The starting design is an antibody Fv, made of a heavy-chain (HC) and a light-chain (LC) variable domain, set against a bacterial monooxygenase. All structures and binding effects described here are predictions and may be mistaken.

Target: MTRRVRVLVWHADLGAPEELLETYHQVSRKMAGTAGLLGNELLRSTTEPGTYVLISEWESLAAFRAWDVSDGHLVTVPLRRFRDPRRPGRPFDICEVDAAY

Starting design: VH: EVHLVESGGALVKPGGSLKLSCAASGFTSSILAMSWVRQTPDKRLEWVATITYDGKYKYYPDSVKGQFTISRDNAKNTLYLQMSSLKSEDTAMYYCSIDDYYPKRYWGQGTSVTVSS VL: DVLMTQTPLSLPVSLGDQASISCKSSQSLLFSIDGNNVEWYLQKPGQSPKLLVYKVSKRASGVPDRFSGSGSGTDFTLKISRVEAEDLGTYYCFQQLWLILAFGGGTKLEIK

The two are predicted to dock like this:
Amino acid sequence: MTRRVRVLVWHADLGAPEELLETYHQVSRKMAGTAGLLGNELLRSTTEPGTYVLISEWESLAAFRAWDVSDGHLVTVPLRRFRDPRRPGRPFDICEVDAAY
Amino acid sequence: EVHLVESGGALVKPGGSLKLSCAASGFTSSILAMSWVRQTPDKRLEWVATITYDGKYKYYPDSVKGQFTISRDNAKNTLYLQMSSLKSEDTAMYYCSIDDYYPKRYWGQGTSVTVSS
Amino acid sequence: DVLMTQTPLSLPVSLGDQASISCKSSQSLLFSIDGNNVEWYLQKPGQSPKLLVYKVSKRASGVPDRFSGSGSGTDFTLKISRVEAEDLGTYYCFQQLWLILAFGGGTKLEIK
Repeated sequence: MTRRVRVLVWHADLGAPEELLETYHQVSRKMAGTAGLLGNELLRSTTEPGTYVLISEWESLAAFRAWDVSDGHLVTVPLRRFRDPRRPGRPFDICEVDAAY
Repeated sequence: EVHLVESGGALVKPGGSLKLSCAASGFTSSILAMSWVRQTPDKRLEWVATITYDGKYKYYPDSVKGQFTISRDNAKNTLYLQMSSLKSEDTAMYYCSIDDYYPKRYWGQGTSVTVSS
Repeated sequence: DVLMTQTPLSLPVSLGDQASISCKSSQSLLFSIDGNNVEWYLQKPGQSPKLLVYKVSKRASGVPDRFSGSGSGTDFTLKISRVEAEDLGTYYCFQQLWLILAFGGGTKLEIK
């Protein structure tokens, strides 16, 4: 019934990959201990240069929603300038884990 | 405090060209995207262009794609809108705008473009 | 492109009436990452638009509490509990999805 959730956010380094990585670490440390957050990873695309995907995993959609409507989500503001401009309308997806092995 | 001042609006004939400018000042920390928005005489507000901070990515609604070109000169903190093949439908007040996430979106006072025979 | 459909286009009222303005987005705005930053602006004659409400329901500084915003998903509402003369003008809803901006068509609030 209740499924884990993965939130994927595409980022671009904008010519400053070290700054993106540093910003990711600072935000992730502030996110530590967030209710319902199981963890996150920053993935570097091997096929699309300068592209990164931040994947966070949540216990449920309800857990993600509770964090999203609270002021806690403002911790992520420093990463927003790195959202991938090649995806100008919606550089993210919010997915329930439908199957896993 | 962010201040935006548009200029370059004029009366032009159909088919003509015009380049608008927006001088921006008061930036403190993050500079995201800058946009042009127009208000037509019937008071409708329409987005017409967005450019990223580094100037590499430019986006337009289908209605003006191929007709308008947004650009910026970061050394001068100036945003531009090059308009060509102007039609009467392009008559509007043109505003520049910037999203400074932490308190609100900023707007200039606008510059008026009239396309008339 | 994202579309914001605003109704009504004209809203005649008497002073003291409640007023309600609806805005519908062509895309669901369920989360703040979606740009759940629906804003409402008031433009008085001869002036630029002024922010009333941001993040769906938060009033901008100096905005009276008779203004309230609400909504989620695709449907958003601005309510004025008791209309005063200073509230007359044209109201716009607005959203931004990252680099894409969209406005409602406007609602002219005017005296009957």

Residues are numbered sequentially along each chain, not by an antibody scheme, and those without an HC or LC prefix belong to the target. LC CDR1 lies against the helical stretch around Arg65 and Asp68 and reaches the strand residues Val9, Phe92 and Ile94. LC CDR3 and HC CDR2 meet the proline-rich loop from Arg83 to Pro91, while HC CDR3 rests on Leu74, Val77 and Arg80. Each new design is built on, and compared with, the best so far, called the reference.

The first design changes HC Pro103 to Asn, where the CDR3 proline has no steady target contact. Predicted affinity increases, and this becomes the reference. The asparagine packs on Arg80 and hydrogen-bonds to it. Arg80 also gains a salt bridge with HC Asp99 and hydrogen bonds to the backbones of HC Asp100 and LC Asp34. The likely benefit is a set of oxygen partners for the arginine, perhaps helped by a loop freed from the proline ring.

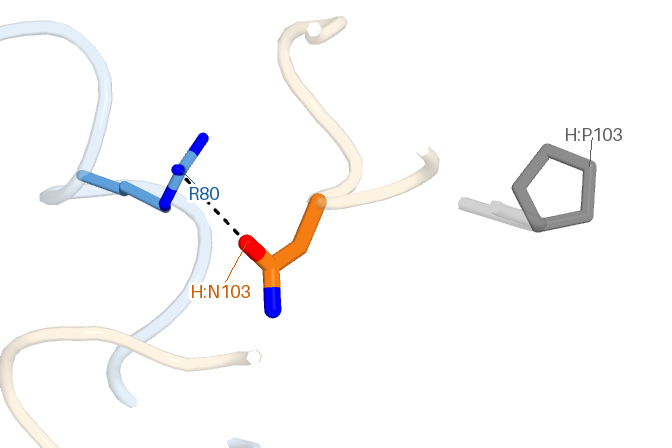
HC Pro103 to Asn beside Arg80, with the old binder laid onto the new pose, the old side chain gray, the new one orange and target residues blue. Dashes in these pictures mark polar contacts in a single prediction; the discussion ignores those that don't recur across predictions.

Next come HC Tyr57 to Leu and LC Phe31 to Pro. The tyrosine packs on Pro85 and Arg86, while the phenylalanine only grazes Asp68 in this reference. Predicted affinity is far lower. HC Leu57 keeps Pro85 but not Arg86, LC Pro31 just brushes Arg65 and Asp68, and LC Asp34 loses its bond to Arg80. Reduced packing or a proline-distorted CDR1 could be responsible.

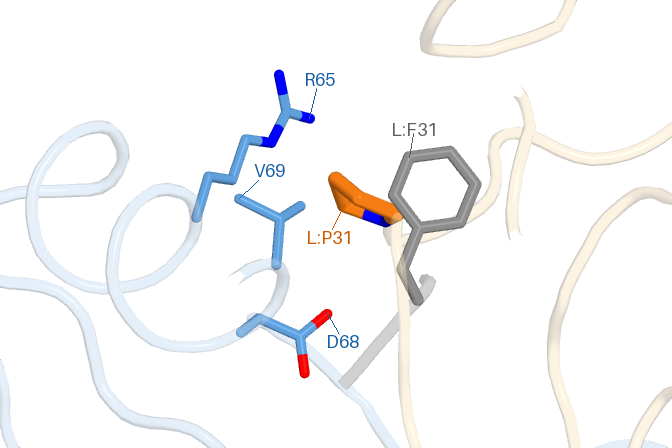
LC Phe31 to Pro near Arg65, Asp68 and Val69, with the old binder laid onto the new pose.

Another design changes LC Leu99 to Glu and LC Ile100 to Glu. The leucine packs on Pro85 and Pro88 and shares a backbone hydrogen bond with Pro88, and the isoleucine covers Pro88 and Gly89. The result is a large predicted loss. The complex cannot be modelled with confidence, so no new contacts can be assigned. Proline rings offer nothing to compensate a carboxylate for shedding its water, which may explain the loss.

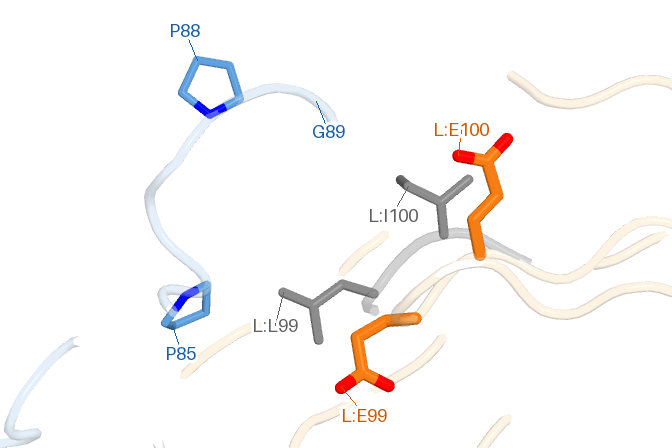
LC Leu99 to Glu and LC Ile100 to Glu, with Pro85, Pro88 and Gly89.

HC Tyr53 to Phe is then combined with HC Tyr101 to Asp. The former tyrosine has no stable contact, and the latter now packs on Arg81. The pair is computed to be favorable and is carried forward. HC Phe53 packs on Leu14, and HC Asp101 touches Val77 while its backbone bonds to Arg80. HC Tyr102 and LC Phe31 gain packing on Leu74 and Arg65, respectively, although HC Asp99, HC Asp100 and HC Asn103 lose their bonds to Arg80. A less polar ring plausibly suits Leu14, and an acid the arginine-rich surroundings, but their contributions cannot be separated.

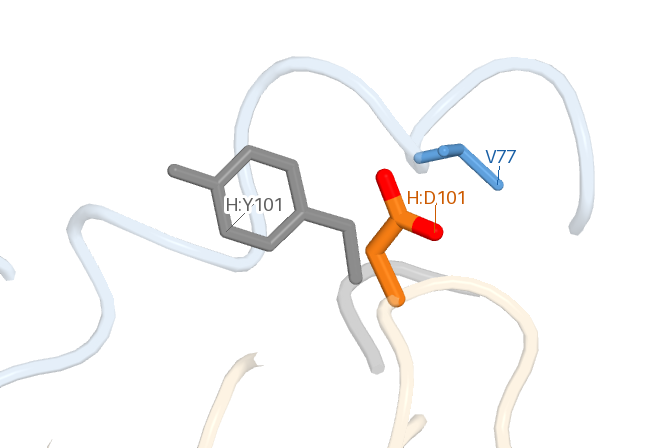
HC Tyr101 to Asp beside Val77, with the old binder laid onto the new pose.

The following design adds two hydroxyls, through HC Phe53 to Tyr and LC Phe31 to Tyr. HC Phe53 lies on Leu14, and LC Phe31 on Leu61, Phe64, Arg65 and Ile94. Predicted affinity decreases. HC Tyr53 leaves Leu14, LC Tyr31 retains only Arg65 and Ile94, and HC Tyr102 loses Leu74, though HC Asp99 regains its salt bridge. Lost nonpolar packing is a likely cause, but this pair does not show which site matters more.

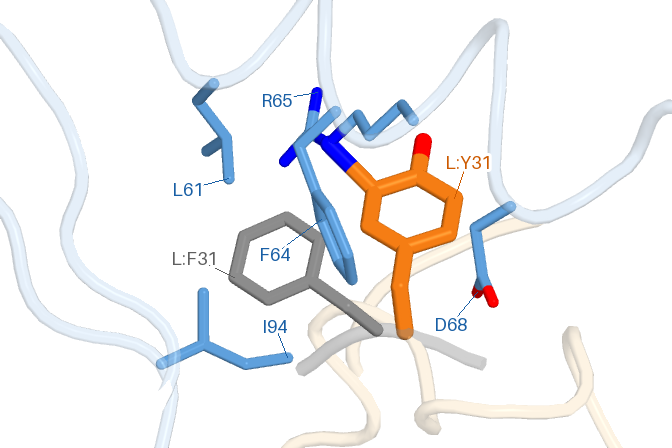
LC Phe31 to Tyr among Leu61, Phe64, Arg65, Asp68 and Ile94.

LC Ser32 to Asn and LC Ile33 to Arg alter neighbors in CDR1. The serine backbone bonds to Asp68, and the isoleucine packs on Phe64 and Phe92. Together they are predicted to be harmful. LC Asn32 keeps the backbone bond, while LC Arg33 packs on Trp67 and Thr76 and makes hydrogen bonds with Asp68, Thr76 and Arg80. It gives up both phenylalanines, however, and LC Phe31 loses Leu61 and Arg65. The added polar bonds apparently do not repay the lost packing.

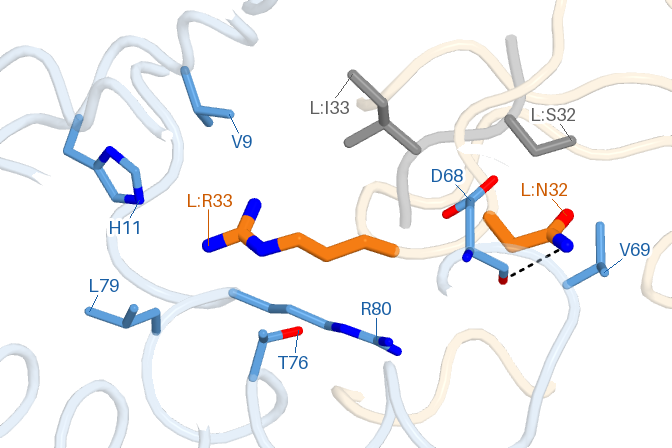
LC Ser32 to Asn and LC Ile33 to Arg, with target residues including Val9, Asp68, Thr76 and Arg80.

Consider next HC Tyr59 to Gly with LC Lys58 to Asp. The tyrosine packs on Pro88 and hydrogen-bonds to the Pro85 backbone, and the lysine bonds to the Val69 backbone. Predicted affinity is lower. Neither new residue holds a target contact, although HC Lys56 gains a bond to the Leu14 backbone. Removing the ring from Pro88 may be costly, as may placing an acid near Asp71.

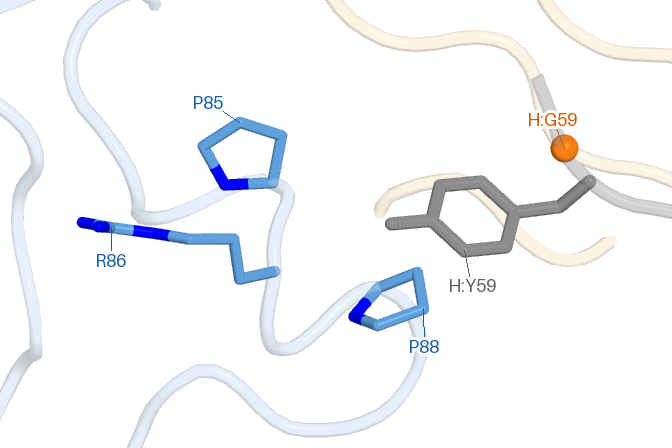
HC Tyr59 to Gly beside Pro85, Arg86 and Pro88.

LC Gly35 to Tyr and LC Leu99 to Phe introduce two aromatic rings. The glycine lightly touches Arg83, and the leucine sits on Pro85 and Pro88. The combination is computed to be strongly unfavorable. LC Tyr35 finds no steady partner, and LC Phe99 keeps Pro85 but loses both the packing and the backbone bond with Pro88. Hydrophobicity alone seems insufficient at LC position 99, though replacing the flexible glycine could also disturb CDR1.

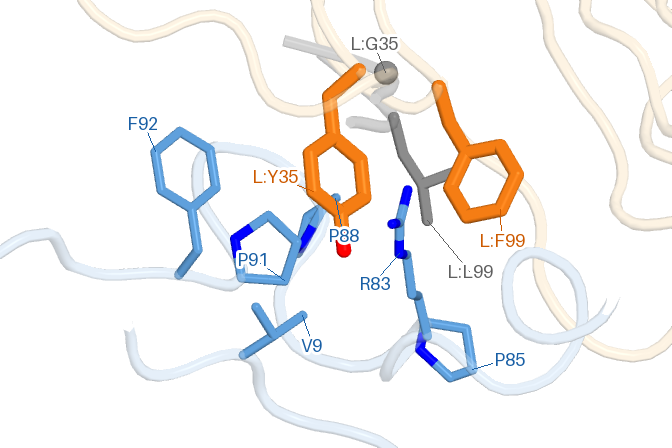
LC Gly35 to Tyr and LC Leu99 to Phe, with target residues including Arg83, Pro85, Pro88 and Phe92.

LC Phe31 to Tyr returns, now with LC Lys58 to Val. The old residues still contact the Leu61, Phe64, Arg65 and Ile94 patch and the Val69 backbone, respectively. Predicted affinity is higher, and both replacements enter the reference. LC Tyr31 packs on Leu61 and Arg65, and LC Val58 has no lasting contact. LC Ile33 gains Val9, and the LC Asp34 backbone bonds to Asp68 and His73, suggesting that CDR1 settles better. Evidently this tyrosine can be accommodated and the lysine spared, which shifts suspicion for their earlier losses toward HC Tyr53 and HC Gly59.

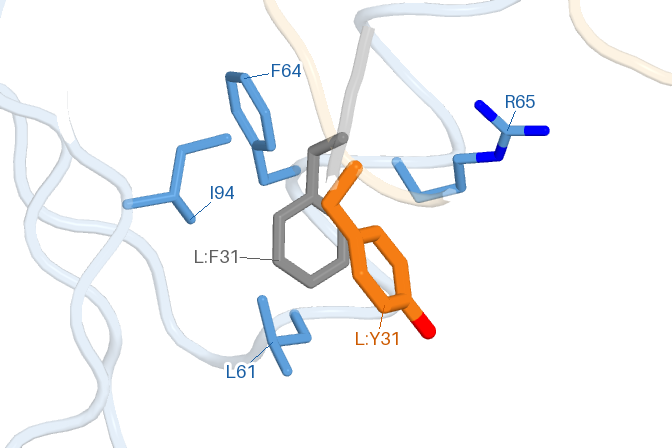
LC Phe31 to Tyr with Leu61, Phe64, Arg65 and Ile94.

LC Asn37 to Thr changes a residue that only skims Arg65. The replacement is predicted to be harmless, with no clear gain, so the reference stays. The threonine makes no steady contact, and there was probably little to lose.

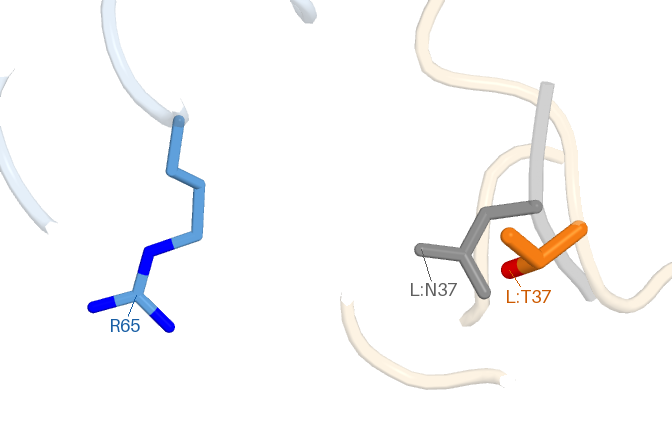
LC Asn37 to Thr near Arg65.

HC Asp101 to Phe accompanies LC Trp98 to Gln. The aspartate touches Val77 and bonds to Arg80 through its backbone. The tryptophan packs on Arg83, Pro88 and Pro91 and hydrogen-bonds to the Asp84 backbone. Predicted affinity decreases sharply. HC Phe101 keeps the backbone bond but not Val77, and LC Gln98 keeps only the two prolines. Glutamine probably cannot match the broad indole against this loop, though the loss of negative charge near Arg80 may contribute.

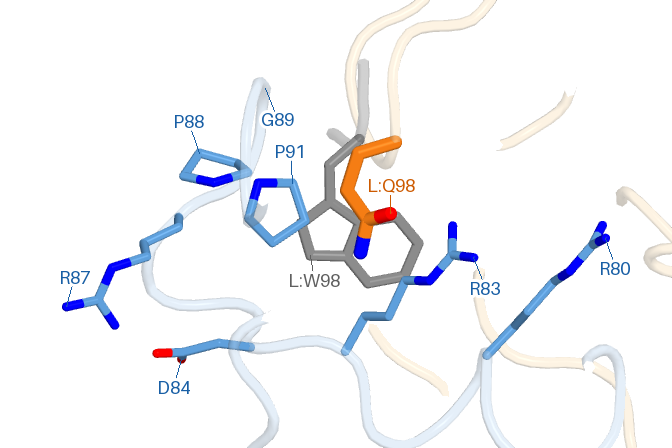
LC Trp98 to Gln, with target residues including Arg83, Asp84, Pro88 and Pro91.

A further design makes LC Asn37 to Val and LC Leu97 to Ile. The asparagine is at the fringe of Arg65, while the leucine packs on Gly89, Arg90 and Phe92. This gives a predicted loss. LC Val37 has no steady contact and LC Ile97 misses Arg90. LC Ser32 gains bonds to Asp68, but LC Asp34 loses its bonds to Asp68 and His73 and its packing on Arg80. Since LC position 37 accepts the similarly shaped threonine, the altered branching at LC position 97 is the likelier cause.

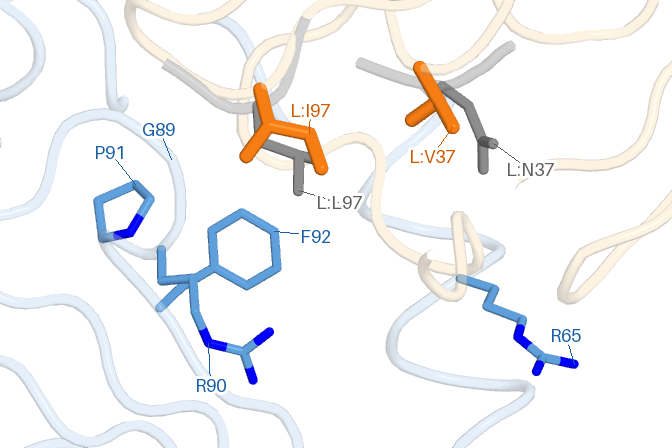
LC Asn37 to Val and LC Leu97 to Ile, with Arg65, Gly89, Arg90, Pro91 and Phe92.

HC Tyr57 to Trp and HC Tyr59 to Phe exchange one aromatic for another. HC Tyr57 covers Pro85 and Arg86, and HC Tyr59 covers Pro88 while bonding to the Pro85 backbone. Predicted affinity is essentially unchanged, and the reference is retained. The new rings preserve the packing, although the Pro85 bond disappears, as does that between LC Trp98 and Asp84. Ring surface appears to matter more here than the hydroxyls.

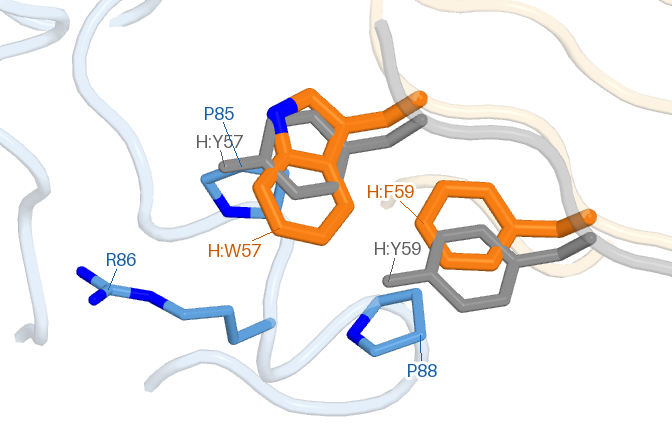
HC Tyr57 to Trp and HC Tyr59 to Phe beside Pro85, Arg86 and Pro88.

HC Ser30 to Asn is paired with LC Asn36 to Lys. The serine has no steady contact, and the asparagine scarcely reaches Asp68. There is a predicted gain, making this the reference. Neither new side chain settles on the target. Elsewhere, LC Lys55 gains a hydrogen bond to His73 and LC Leu97 loses Gly89. These contacts do not clearly explain the result, which may be indirect.

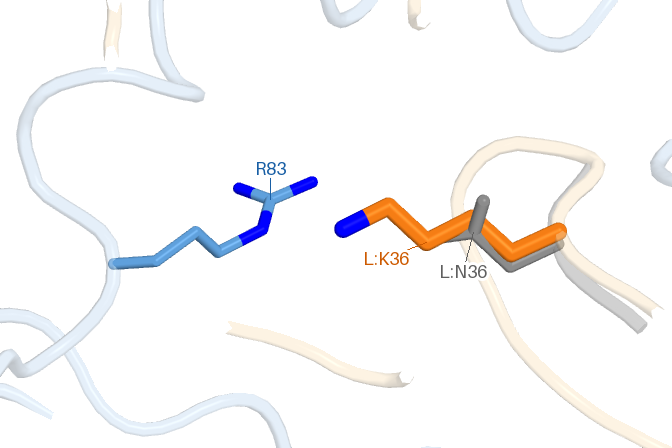
LC Asn36 to Lys, shown with Arg83.

HC Phe53 to Ile, made alone, replaces a ring that now packs on Leu14 and Arg81. It is computed to be unfavorable. The isoleucine holds neither contact, and the LC Leu30 backbone loses its bond to Arg65. With the tyrosine result, this suggests that the site prefers a flat, wholly nonpolar ring: isoleucine may be too short and tyrosine too polar.

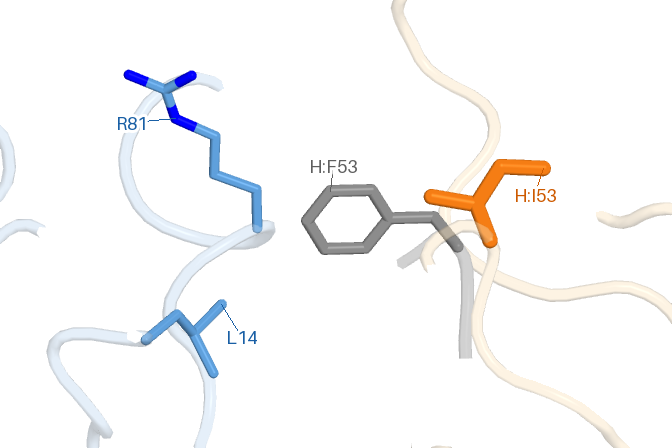
HC Phe53 to Ile beside Leu14 and Arg81.

HC Leu32 to Glu comes with LC Leu99 to Gln. The HC leucine packs on Arg80 and Arg81, and the LC leucine still holds Pro85 and Pro88. The pair is predicted to be very harmful. Neither new residue keeps a steady contact, and HC Tyr57 and LC Trp98 lose their contacts with Arg86 and Asp84, respectively. The glutamate forms no salt bridge despite the nearby arginines. Both sites probably depend on nonpolar packing, which arginine can supply through its aliphatic stem.

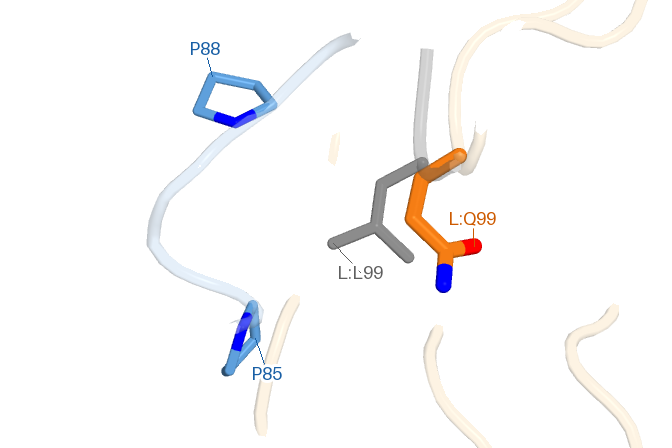
LC Leu99 to Gln beside Pro85 and Pro88.

The best design overall is therefore the one that introduced HC Asn30 and LC Lys36. It also carries HC Tyr53 to Phe, HC Tyr101 to Asp, HC Pro103 to Asn, LC Phe31 to Tyr and LC Lys58 to Val. Its predicted affinity is far higher than that of the start, and its interface is modelled with confidence.

Final design: VH: EVHLVESGGALVKPGGSLKLSCAASGFTSNILAMSWVRQTPDKRLEWVATITFDGKYKYYPDSVKGQFTISRDNAKNTLYLQMSSLKSEDTAMYYCSIDDDYNKRYWGQGTSVTVSS VL: DVLMTQTPLSLPVSLGDQASISCKSSQSLLYSIDGKNVEWYLQKPGQSPKLLVYKVSVRASGVPDRFSGSGSGTDFTLKISRVEAEDLGTYYCFQQLWLILAFGGGTKLEIK

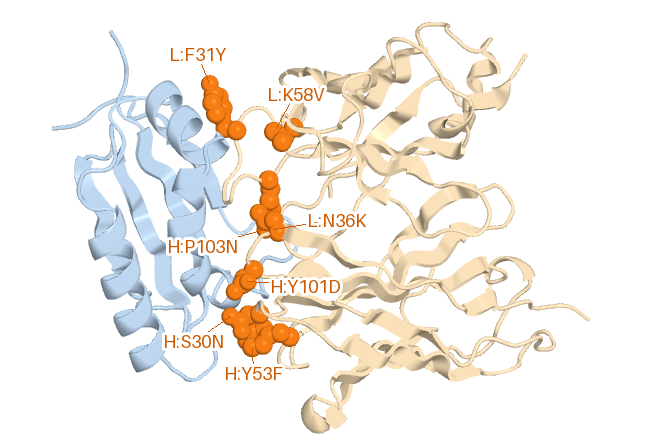
The whole final complex, with the target pale blue, the binder pale orange and side chains that differ from the start as orange spheres.

Against this target, the predictions favor close nonpolar packing on the proline-rich loop, supplied by LC Leu97, LC Trp98, LC Leu99 and LC Ile100 and by aromatic rings at HC positions 57 and 59. Every design that replaces LC Leu99 shows a large predicted loss, although each includes a second replacement. The helical side favors HC Phe53 on Leu14 and Arg81, HC Leu32 on Arg80 and Arg81, an aromatic ring at LC position 31 on Leu61 and Arg65, and LC Ile33 reaching Val9 and Phe92.

The favored polar contacts center on Arg80, Arg83, Asp68 and His73. LC Asp34 forms salt bridges with both arginines and backbone bonds to the other two, while the HC Asp101 backbone bonds to Arg80. HC Asn103 is predicted to be helpful when introduced, though its direct bond does not persist. The predictions argue against putting charged or polar side chains in place of the packing residues, even near arginines, and against assuming that any hydrophobic shape will fit where another does.